Interviewer: The target is a Sel1 repeat-containing protein from Pseudomonadota.

Target sequence: MLRRLSFCMLLLAGAVNAAPIDDALRQYDGGQYEVAAKQLAPLAEGGNAVAQERLAVMYFYGRGVPEDEDKALQWARRSADQGNLDAMYFIGNMYVFGDRLPKSVQDPDQEAARWYFEAARKGHADAEYGLGLLFLAGKGVVQDQEEAMRWIRSAADHGHAGARSFLGGPKGAGH

Starting minibinder sequence: MKETDKQLIKHMERFRKRNPDFKVDDETFERLVEEALSAVENSPDDPSYRELLEIIQAIFIQNYLSQ

Modelled complex:
Amino acid sequence: MLRRLSFCMLLLAGAVNAAPIDDALRQYDGGQYEVAAKQLAPLAEGGNAVAQERLAVMYFYGRGVPEDEDKALQWARRSADQGNLDAMYFIGNMYVFGDRLPKSVQDPDQEAARWYFEAARKGHADAEYGLGLLFLAGKGVVQDQEEAMRWIRSAADHGHAGARSFLGGPKGAGH
Amino acid sequence: MKETDKQLIKHMERFRKRNPDFKVDDETFERLVEEALSAVENSPDDPSYRELLEIIQAIFIQNYLSQ
């Protein structure tokens, strides 16, 4: 009984007083980016890995904060160091798309492939698809269609819509 | 022009510049932009910025492989 009461009290406290991270994510999803950034900043400073990843995304695009790719990478890295697979995936994206990569990075596509792989090997569907695309094009990895298709099928099996579309597309046009 | 569209085009220009070996000329780029904008418009929700980059990468690579 005591353990059940404690568990119920934790669930009720969580439901009645929604976790601050859930409110910040709701503001973000509702397009209230400046409000979301103000809520996420103290959570990210306090070590919340989800807040750190979302704040990184916001700095990369300049949503609710001025665009700052350096801050985006710093926050994403803190989140990834805690094992956040979404952050690992987003670091990979920043190496593919970033305009202001660290000058110490000699091969950004190889860095992207490394970060995608770290998330992909743990079943992260977006990273599996991203890694598959790099193998198709030979970007950051040696081109390998069979390995690419293995990753893309795995992403599709994990529910990735883009991977399903890639595999289910008509075979005659443009192939 | 929507802010999402501006971000999409901005990152497509970056990707084109970073991948000169794809040899995407201006006419092809305009077609790929139209494809990307259509894919964003057809998303069931307002696309996250994660989805924008994924769409760009997929469209460019599929075009490259079709040649």

Designer: All the structures and binding effects discussed here are predicted rather than measured.

Interviewer: What happens when the binder takes R18A, R50T and A58K?

Designer: Computed binding goes down sharply. Binder Arg18 hydrogen-bonds to the target backbone at Tyr95, Val96 and Gly98, which alanine's side chain cannot do. Thr50 gives up salt bridges to target Asp86 and Asp126, and Lys58 only grazes target Tyr129, where alanine sits snugly. Any of these could contribute.

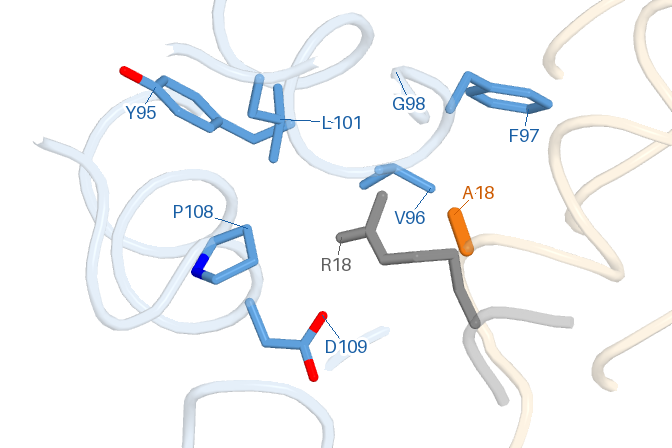
R18A near target Tyr95, Val96 and Gly98, with the old side chain gray, the new one orange and target residues blue. In every panel, a dashed line is a polar contact in that particular model; the description keeps to bonds found in a majority of the models.

Interviewer: How about R18K, L53W and A58L?

Designer: That variant comes out far behind the starting design in the prediction. Binder Lys18 lacks arginine's backbone hydrogen bonds, and Leu58 meets target Phe166 instead of Tyr129. Binder Trp53 adds contacts with target Phe60 and Tyr61, but these do not rescue the combination.

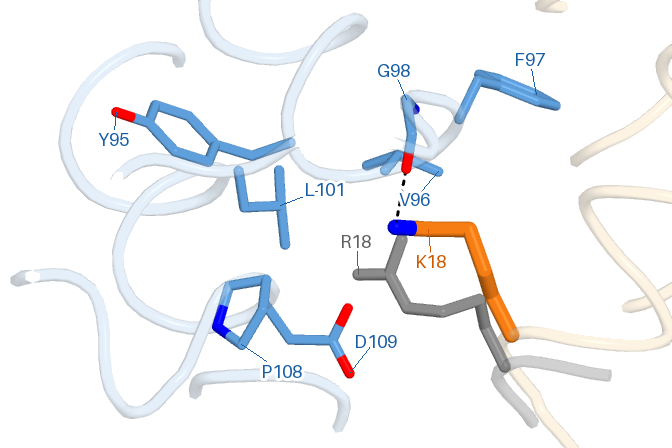
R18K beside target Val96, Phe97 and Gly98.

Interviewer: And F15L, L53F and A58K?

Designer: Predicted affinity is much lower. Binder Leu15 keeps target Phe97 but loses Val96, while Phe53 reaches more of the target's aromatic rings. Lys58 trades contact with target Tyr129 for a hydrogen bond to Ser165. Every variant so far enlarges binder Ala58, which makes that change a suspect, though unproven.

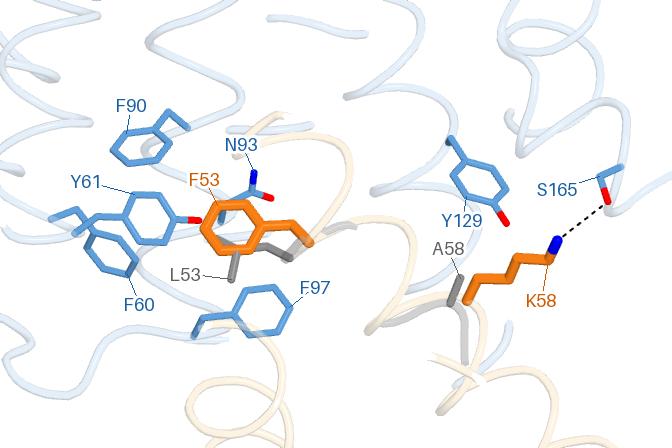
L53F and A58K with target Phe60, Tyr61, Phe97, Tyr129 and Ser165.

Interviewer: What does R50M do alone?

Designer: Computed binding is about level, so the starting design stays. Methionine rests against target Tyr89 and Phe90, giving up arginine's salt bridges to Asp86 and Asp126. Those bridges may be worth little overall, since charged groups must shed water to pair.

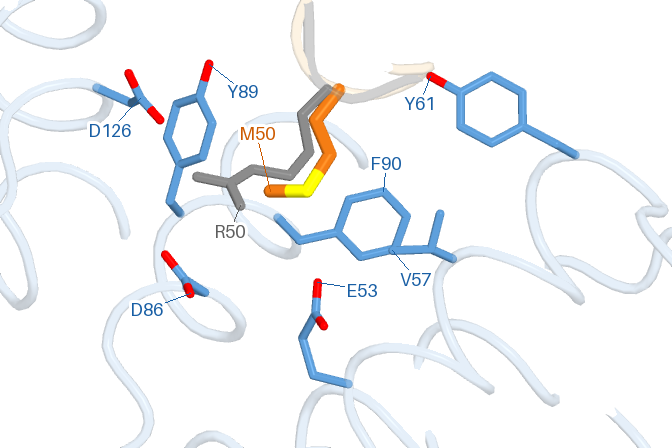
R50M among target Asp86, Tyr89, Phe90 and Asp126.

Interviewer: What about H11Y, in the binder's first helix?

Designer: It comes out ahead in the prediction and becomes the best design so far. Like histidine, tyrosine lies against target Phe60, Tyr61 and Phe97, but it also hydrogen-bonds to the backbone of Phe60. A larger ring with a polar tip plausibly suits this aromatic patch. Nearby, binder Arg14 switches a salt bridge from target Glu67 to Asp99.

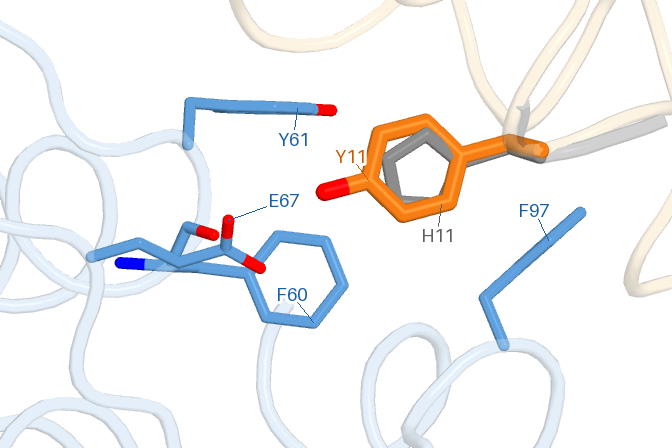
H11Y against target Phe60, Tyr61 and Phe97.

Interviewer: With Tyr11 carried forward, what do F15Y, L53S and Q62R do?

Designer: Predicted affinity hardly moves, and they are not kept. Binder Tyr15 preserves the ring contact with target Val96 and Phe97, and Arg62 still meets target Phe166. Ser53 loses leucine's contact with target Tyr61 but stays against Phe97 and hydrogen-bonds to Asn93.

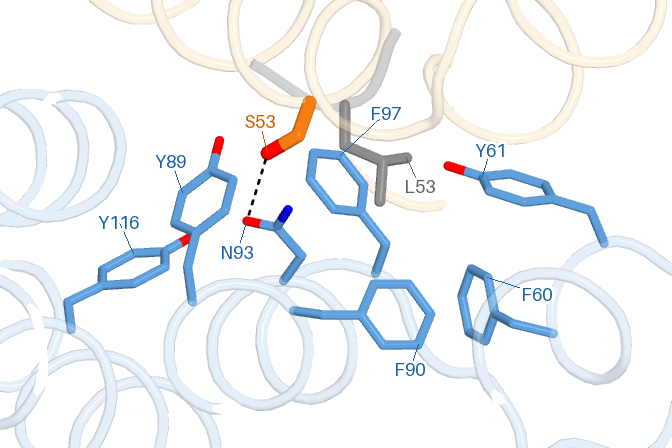
L53S near target Tyr61, Asn93 and Phe97.

Interviewer: How does K17R fare?

Designer: It ties by the score, so Lys17 stays. That lysine has no lasting contact, whereas arginine forms a salt bridge with target Asp99. Binder Arg14 already pairs with that aspartate, so another partner may add little.

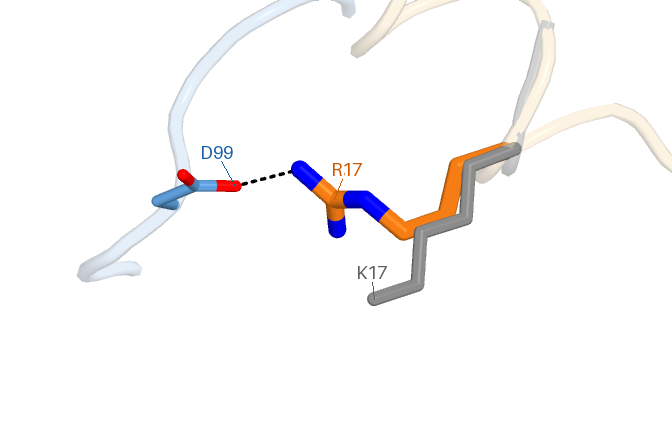
K17R with target Asp99.

Interviewer: What comes of K10H, F15M and S48F?

Designer: The set is computed to be strongly unfavorable. In the best design so far, Lys10 pairs with target Glu67, Phe15 covers target Val96 and Phe97, and the loop residue Ser48 has no regular partner. The variant cannot be placed reliably on the target, so there are no new contacts to explain the drop.

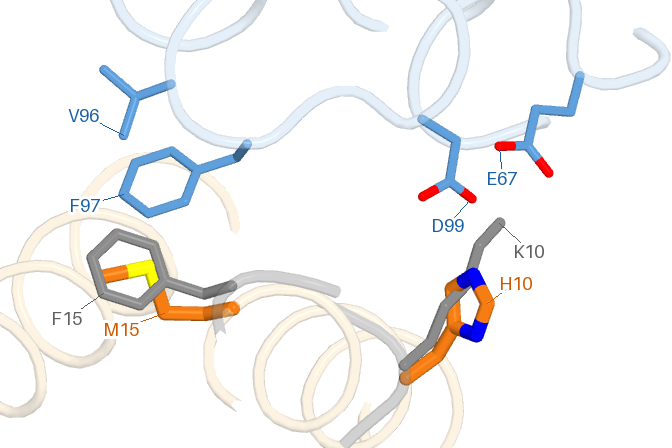
F15M and K10H with target Glu67, Val96 and Phe97.

Interviewer: And L53S by itself?

Designer: Computed binding goes down steeply. Leucine, in the binder's third helix, fits against target Tyr61, Asn93 and Phe97, while serine here touches only Tyr89. Binder Asp21 also loses its salt bridge to target Lys139. Lost hydrophobic contact is a plausible cause, but the same serine is tolerated alongside F15Y and Q62R, so its cost depends on the rest of the binder.

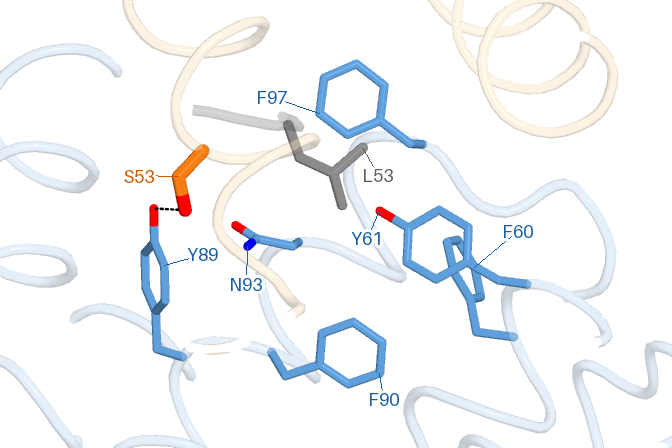
L53S with target Tyr61, Tyr89, Asn93 and Phe97.

Interviewer: What about Y49D, in the loop before that helix?

Designer: The prediction is essentially a draw, and Tyr49 stays. Tyrosine contacts target Glu53 and Val57. Aspartate keeps Val57 and finds other target partners, including a hydrogen bond to Tyr28 and a salt bridge with Arg63. The two arrangements seem to be of similar worth.

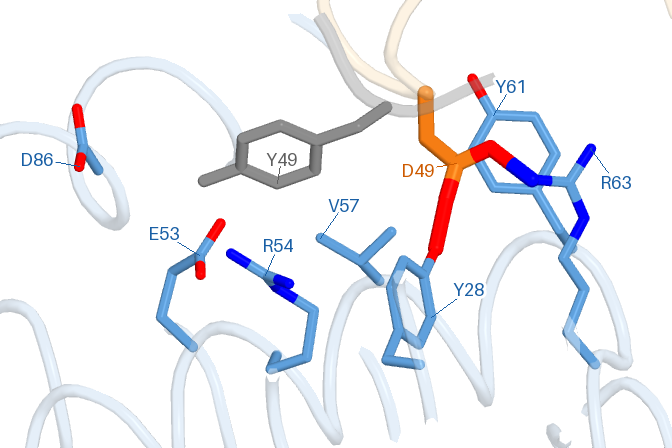
Y49D among target Tyr28, Glu53, Val57 and Arg63.

Interviewer: How do Y11M, E54K and A58V turn out?

Designer: They are far inferior by the score. Binder Met11 keeps only target Tyr61, losing Phe60, Phe97 and the backbone hydrogen bond. Lys54 turns a like-charge pairing with target Asp126 into a salt bridge, but gives up glutamate's contacts with Tyr129 and His160. Val58 still meets target Tyr129. Fixing an apparent charge mismatch is not enough here, though no single replacement can be blamed.

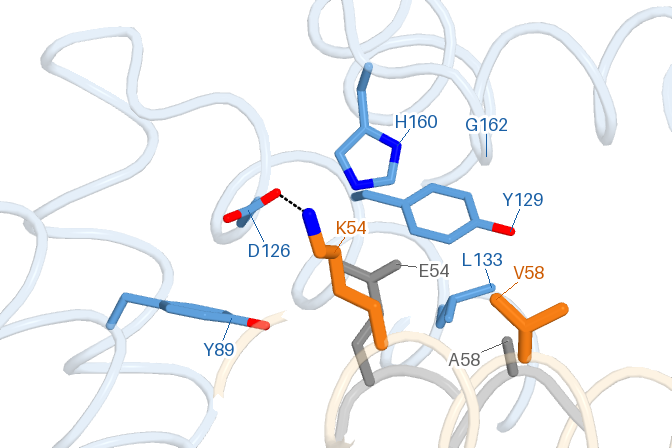
E54K and A58V near target Asp126, Tyr129 and His160.

Interviewer: What does R50P do?

Designer: Predicted affinity is about the same, and Arg50 stays. Proline keeps the contact with target Tyr89 and drops the salt bridge to Asp126. The position lies at the start of the binder's third helix, where proline is generally easier to accommodate than in the middle.

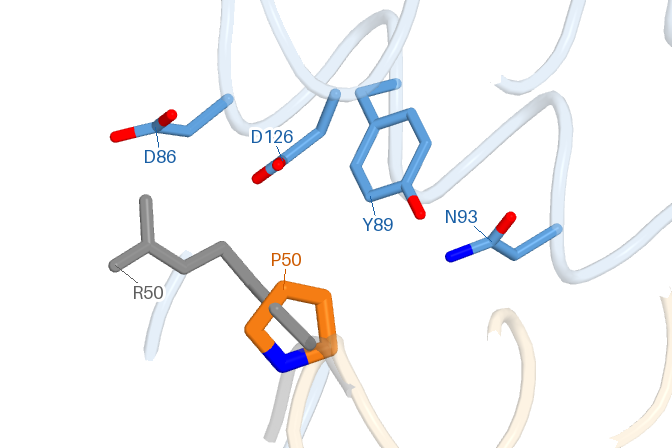
R50P beside target Tyr89 and Asp126.

Interviewer: And S48D, L53W and L65Q together?

Designer: That variant comes out behind in the prediction. Binder Asp48 gains a salt bridge with target Arg54, Trp53 hydrogen-bonds to target Tyr61, and Gln65 bonds to the backbone of target Leu136. However, binder Gln7 loses its hold on Tyr61. The bulky tryptophan may disturb its neighbors, but its effect is not isolated.

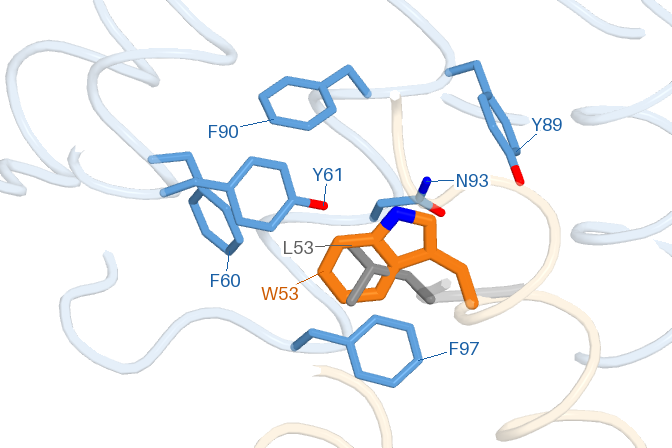
L53W among target Phe60, Tyr61, Asn93 and Phe97.

Interviewer: What is the effect of F15V?

Designer: Predicted affinity is far lower. Valine still touches target Phe97 but no longer reaches Val96, and binder Gln57 loses Val96 too. This site seems to need a large ring, which fits the tolerated variant with tyrosine and the setbacks that include leucine or methionine. Valine is also a poor helix former.

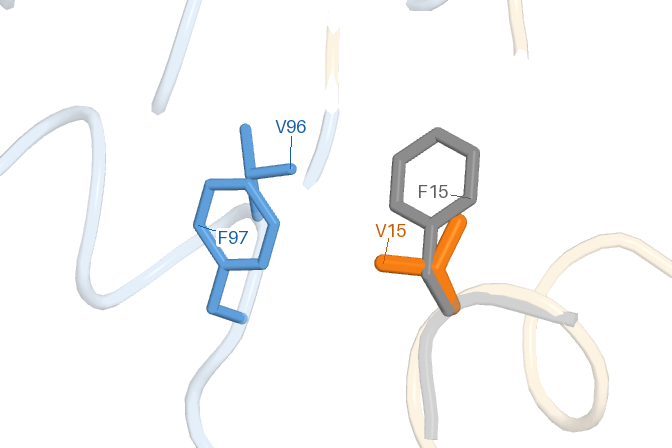
F15V facing target Val96 and Phe97.

Interviewer: What about Q7T, F22M and I61V?

Designer: Computed binding goes up, and all three join Tyr11 in the best design so far. Binder Thr7 stays against target Tyr61 and hydrogen-bonds to Arg63, replacing glutamine's bond to the Tyr61 backbone. Binder Val61 keeps target Leu133 and shifts from Ala137 to Leu136. Met22 only brushes target Ala137 and Lys139, where phenylalanine makes fuller contact, while binder Tyr64 now settles on Ala137. The credit belongs to the group.

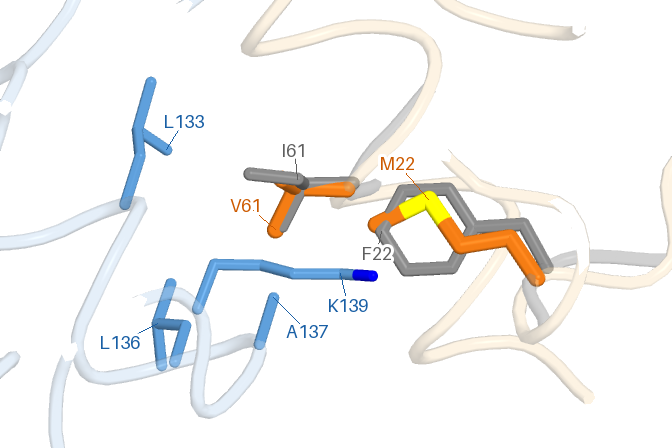
I61V and F22M with target Leu133, Leu136, Ala137 and Lys139.

Interviewer: On that design, how do R18K, R50P and Q62R fare?

Designer: They come out about even in the prediction and are not adopted. Binder Lys18 keeps a backbone hydrogen bond to target Gly98 but loses those to Tyr95 and Val96. Pro50 forms no salt bridges, and Arg62 leaves target Phe166. The contacts do not explain why these losses cost so little, but lysine evidently can serve at position 18 in this setting.

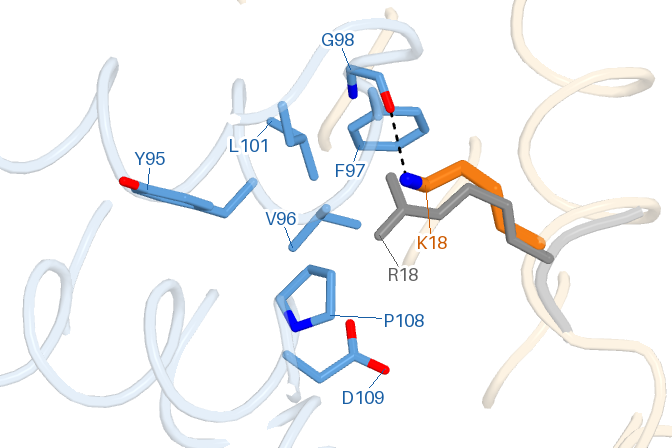
R18K near target Tyr95, Val96, Phe97 and Gly98.

Interviewer: And R50P alone on the same design?

Designer: Computed binding is practically unchanged, so arginine remains. Proline has no stable target contact here, and binder Tyr49 loses target Tyr61. Binder Pro47 and Ser48 pick up target Arg63 and Tyr28, respectively, so the loop may be compensating.

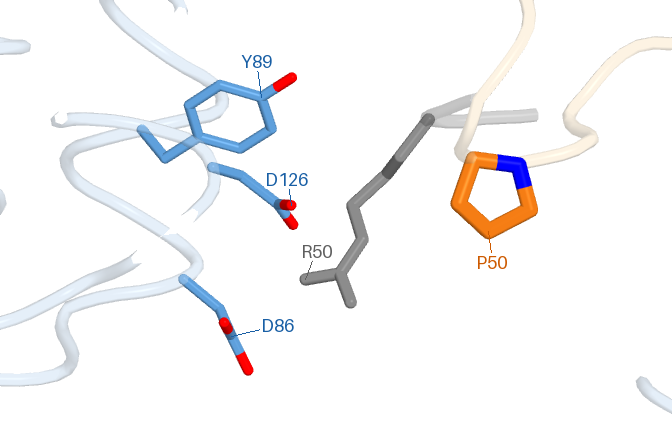
R50P with target Asp86, Tyr89 and Asp126.

Interviewer: What does Y64R do?

Designer: It is level by the score and is not kept. Tyrosine leans on target Ala137, whereas arginine hydrogen-bonds to that residue's backbone, apparently an even trade.

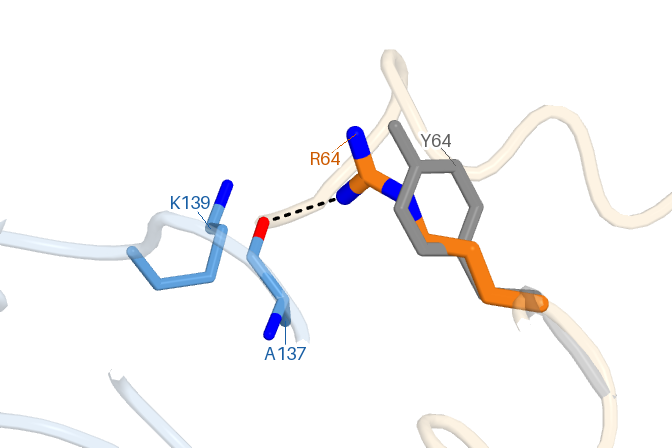
Y64R beside target Ala137 and Lys139.

Interviewer: Which design is best overall?

Designer: The one carrying Q7T, H11Y, F22M and I61V. Its predicted affinity is higher than the starting design's, and its interface is modelled with confidence.

Final sequence: MKETDKTLIKYMERFRKRNPDMKVDDETFERLVEEALSAVENSPDDPSYRELLEIIQAIFVQNYLSQ

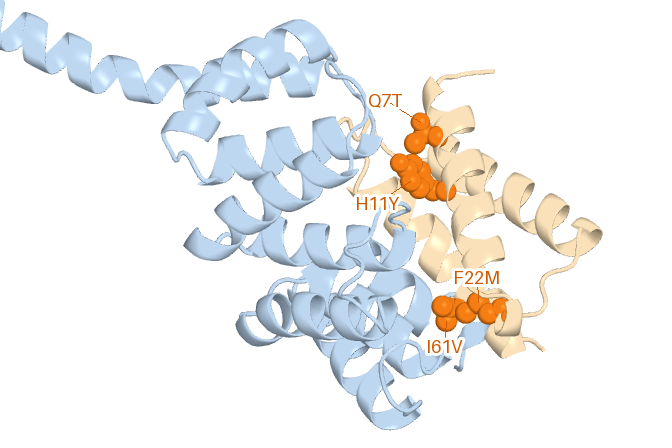
The final complex, with the target pale blue, the binder pale orange and the side chains that differ from the start as orange spheres.

Interviewer: So what does this target want from a binder?

Designer: The predictions favor good coverage of the target's Phe60, Tyr61, Val96 and Phe97. On the binder, that means tyrosine at 11, with its backbone hydrogen bond, an aromatic ring at 15, and leucine at 53. Thr7, Met22 and Val61 are favored as a set, with the valine on the target's hydrophobic Leu133 and Leu136.

Around that core, the modelled binder pairs Lys10 and Arg14 with target Glu67 and Glu69, and Asp21 with target Lys139. A long, positive hydrogen-bond donor at binder position 18 reaches the target backbone, with arginine the safer choice. Alanine is the cautious choice at 58, facing target Tyr129: every variant that enlarges it falls far behind in the prediction, although each has other replacements too.

The predictions argue against shrinking binder Phe15 or changing Leu53 to serine alone, and they give no support to large rings at 53. Binder positions 17, 49, 50 and 64 tolerate the single replacements tried, but new salt bridges or hydrogen bonds there bring no clear computed gain.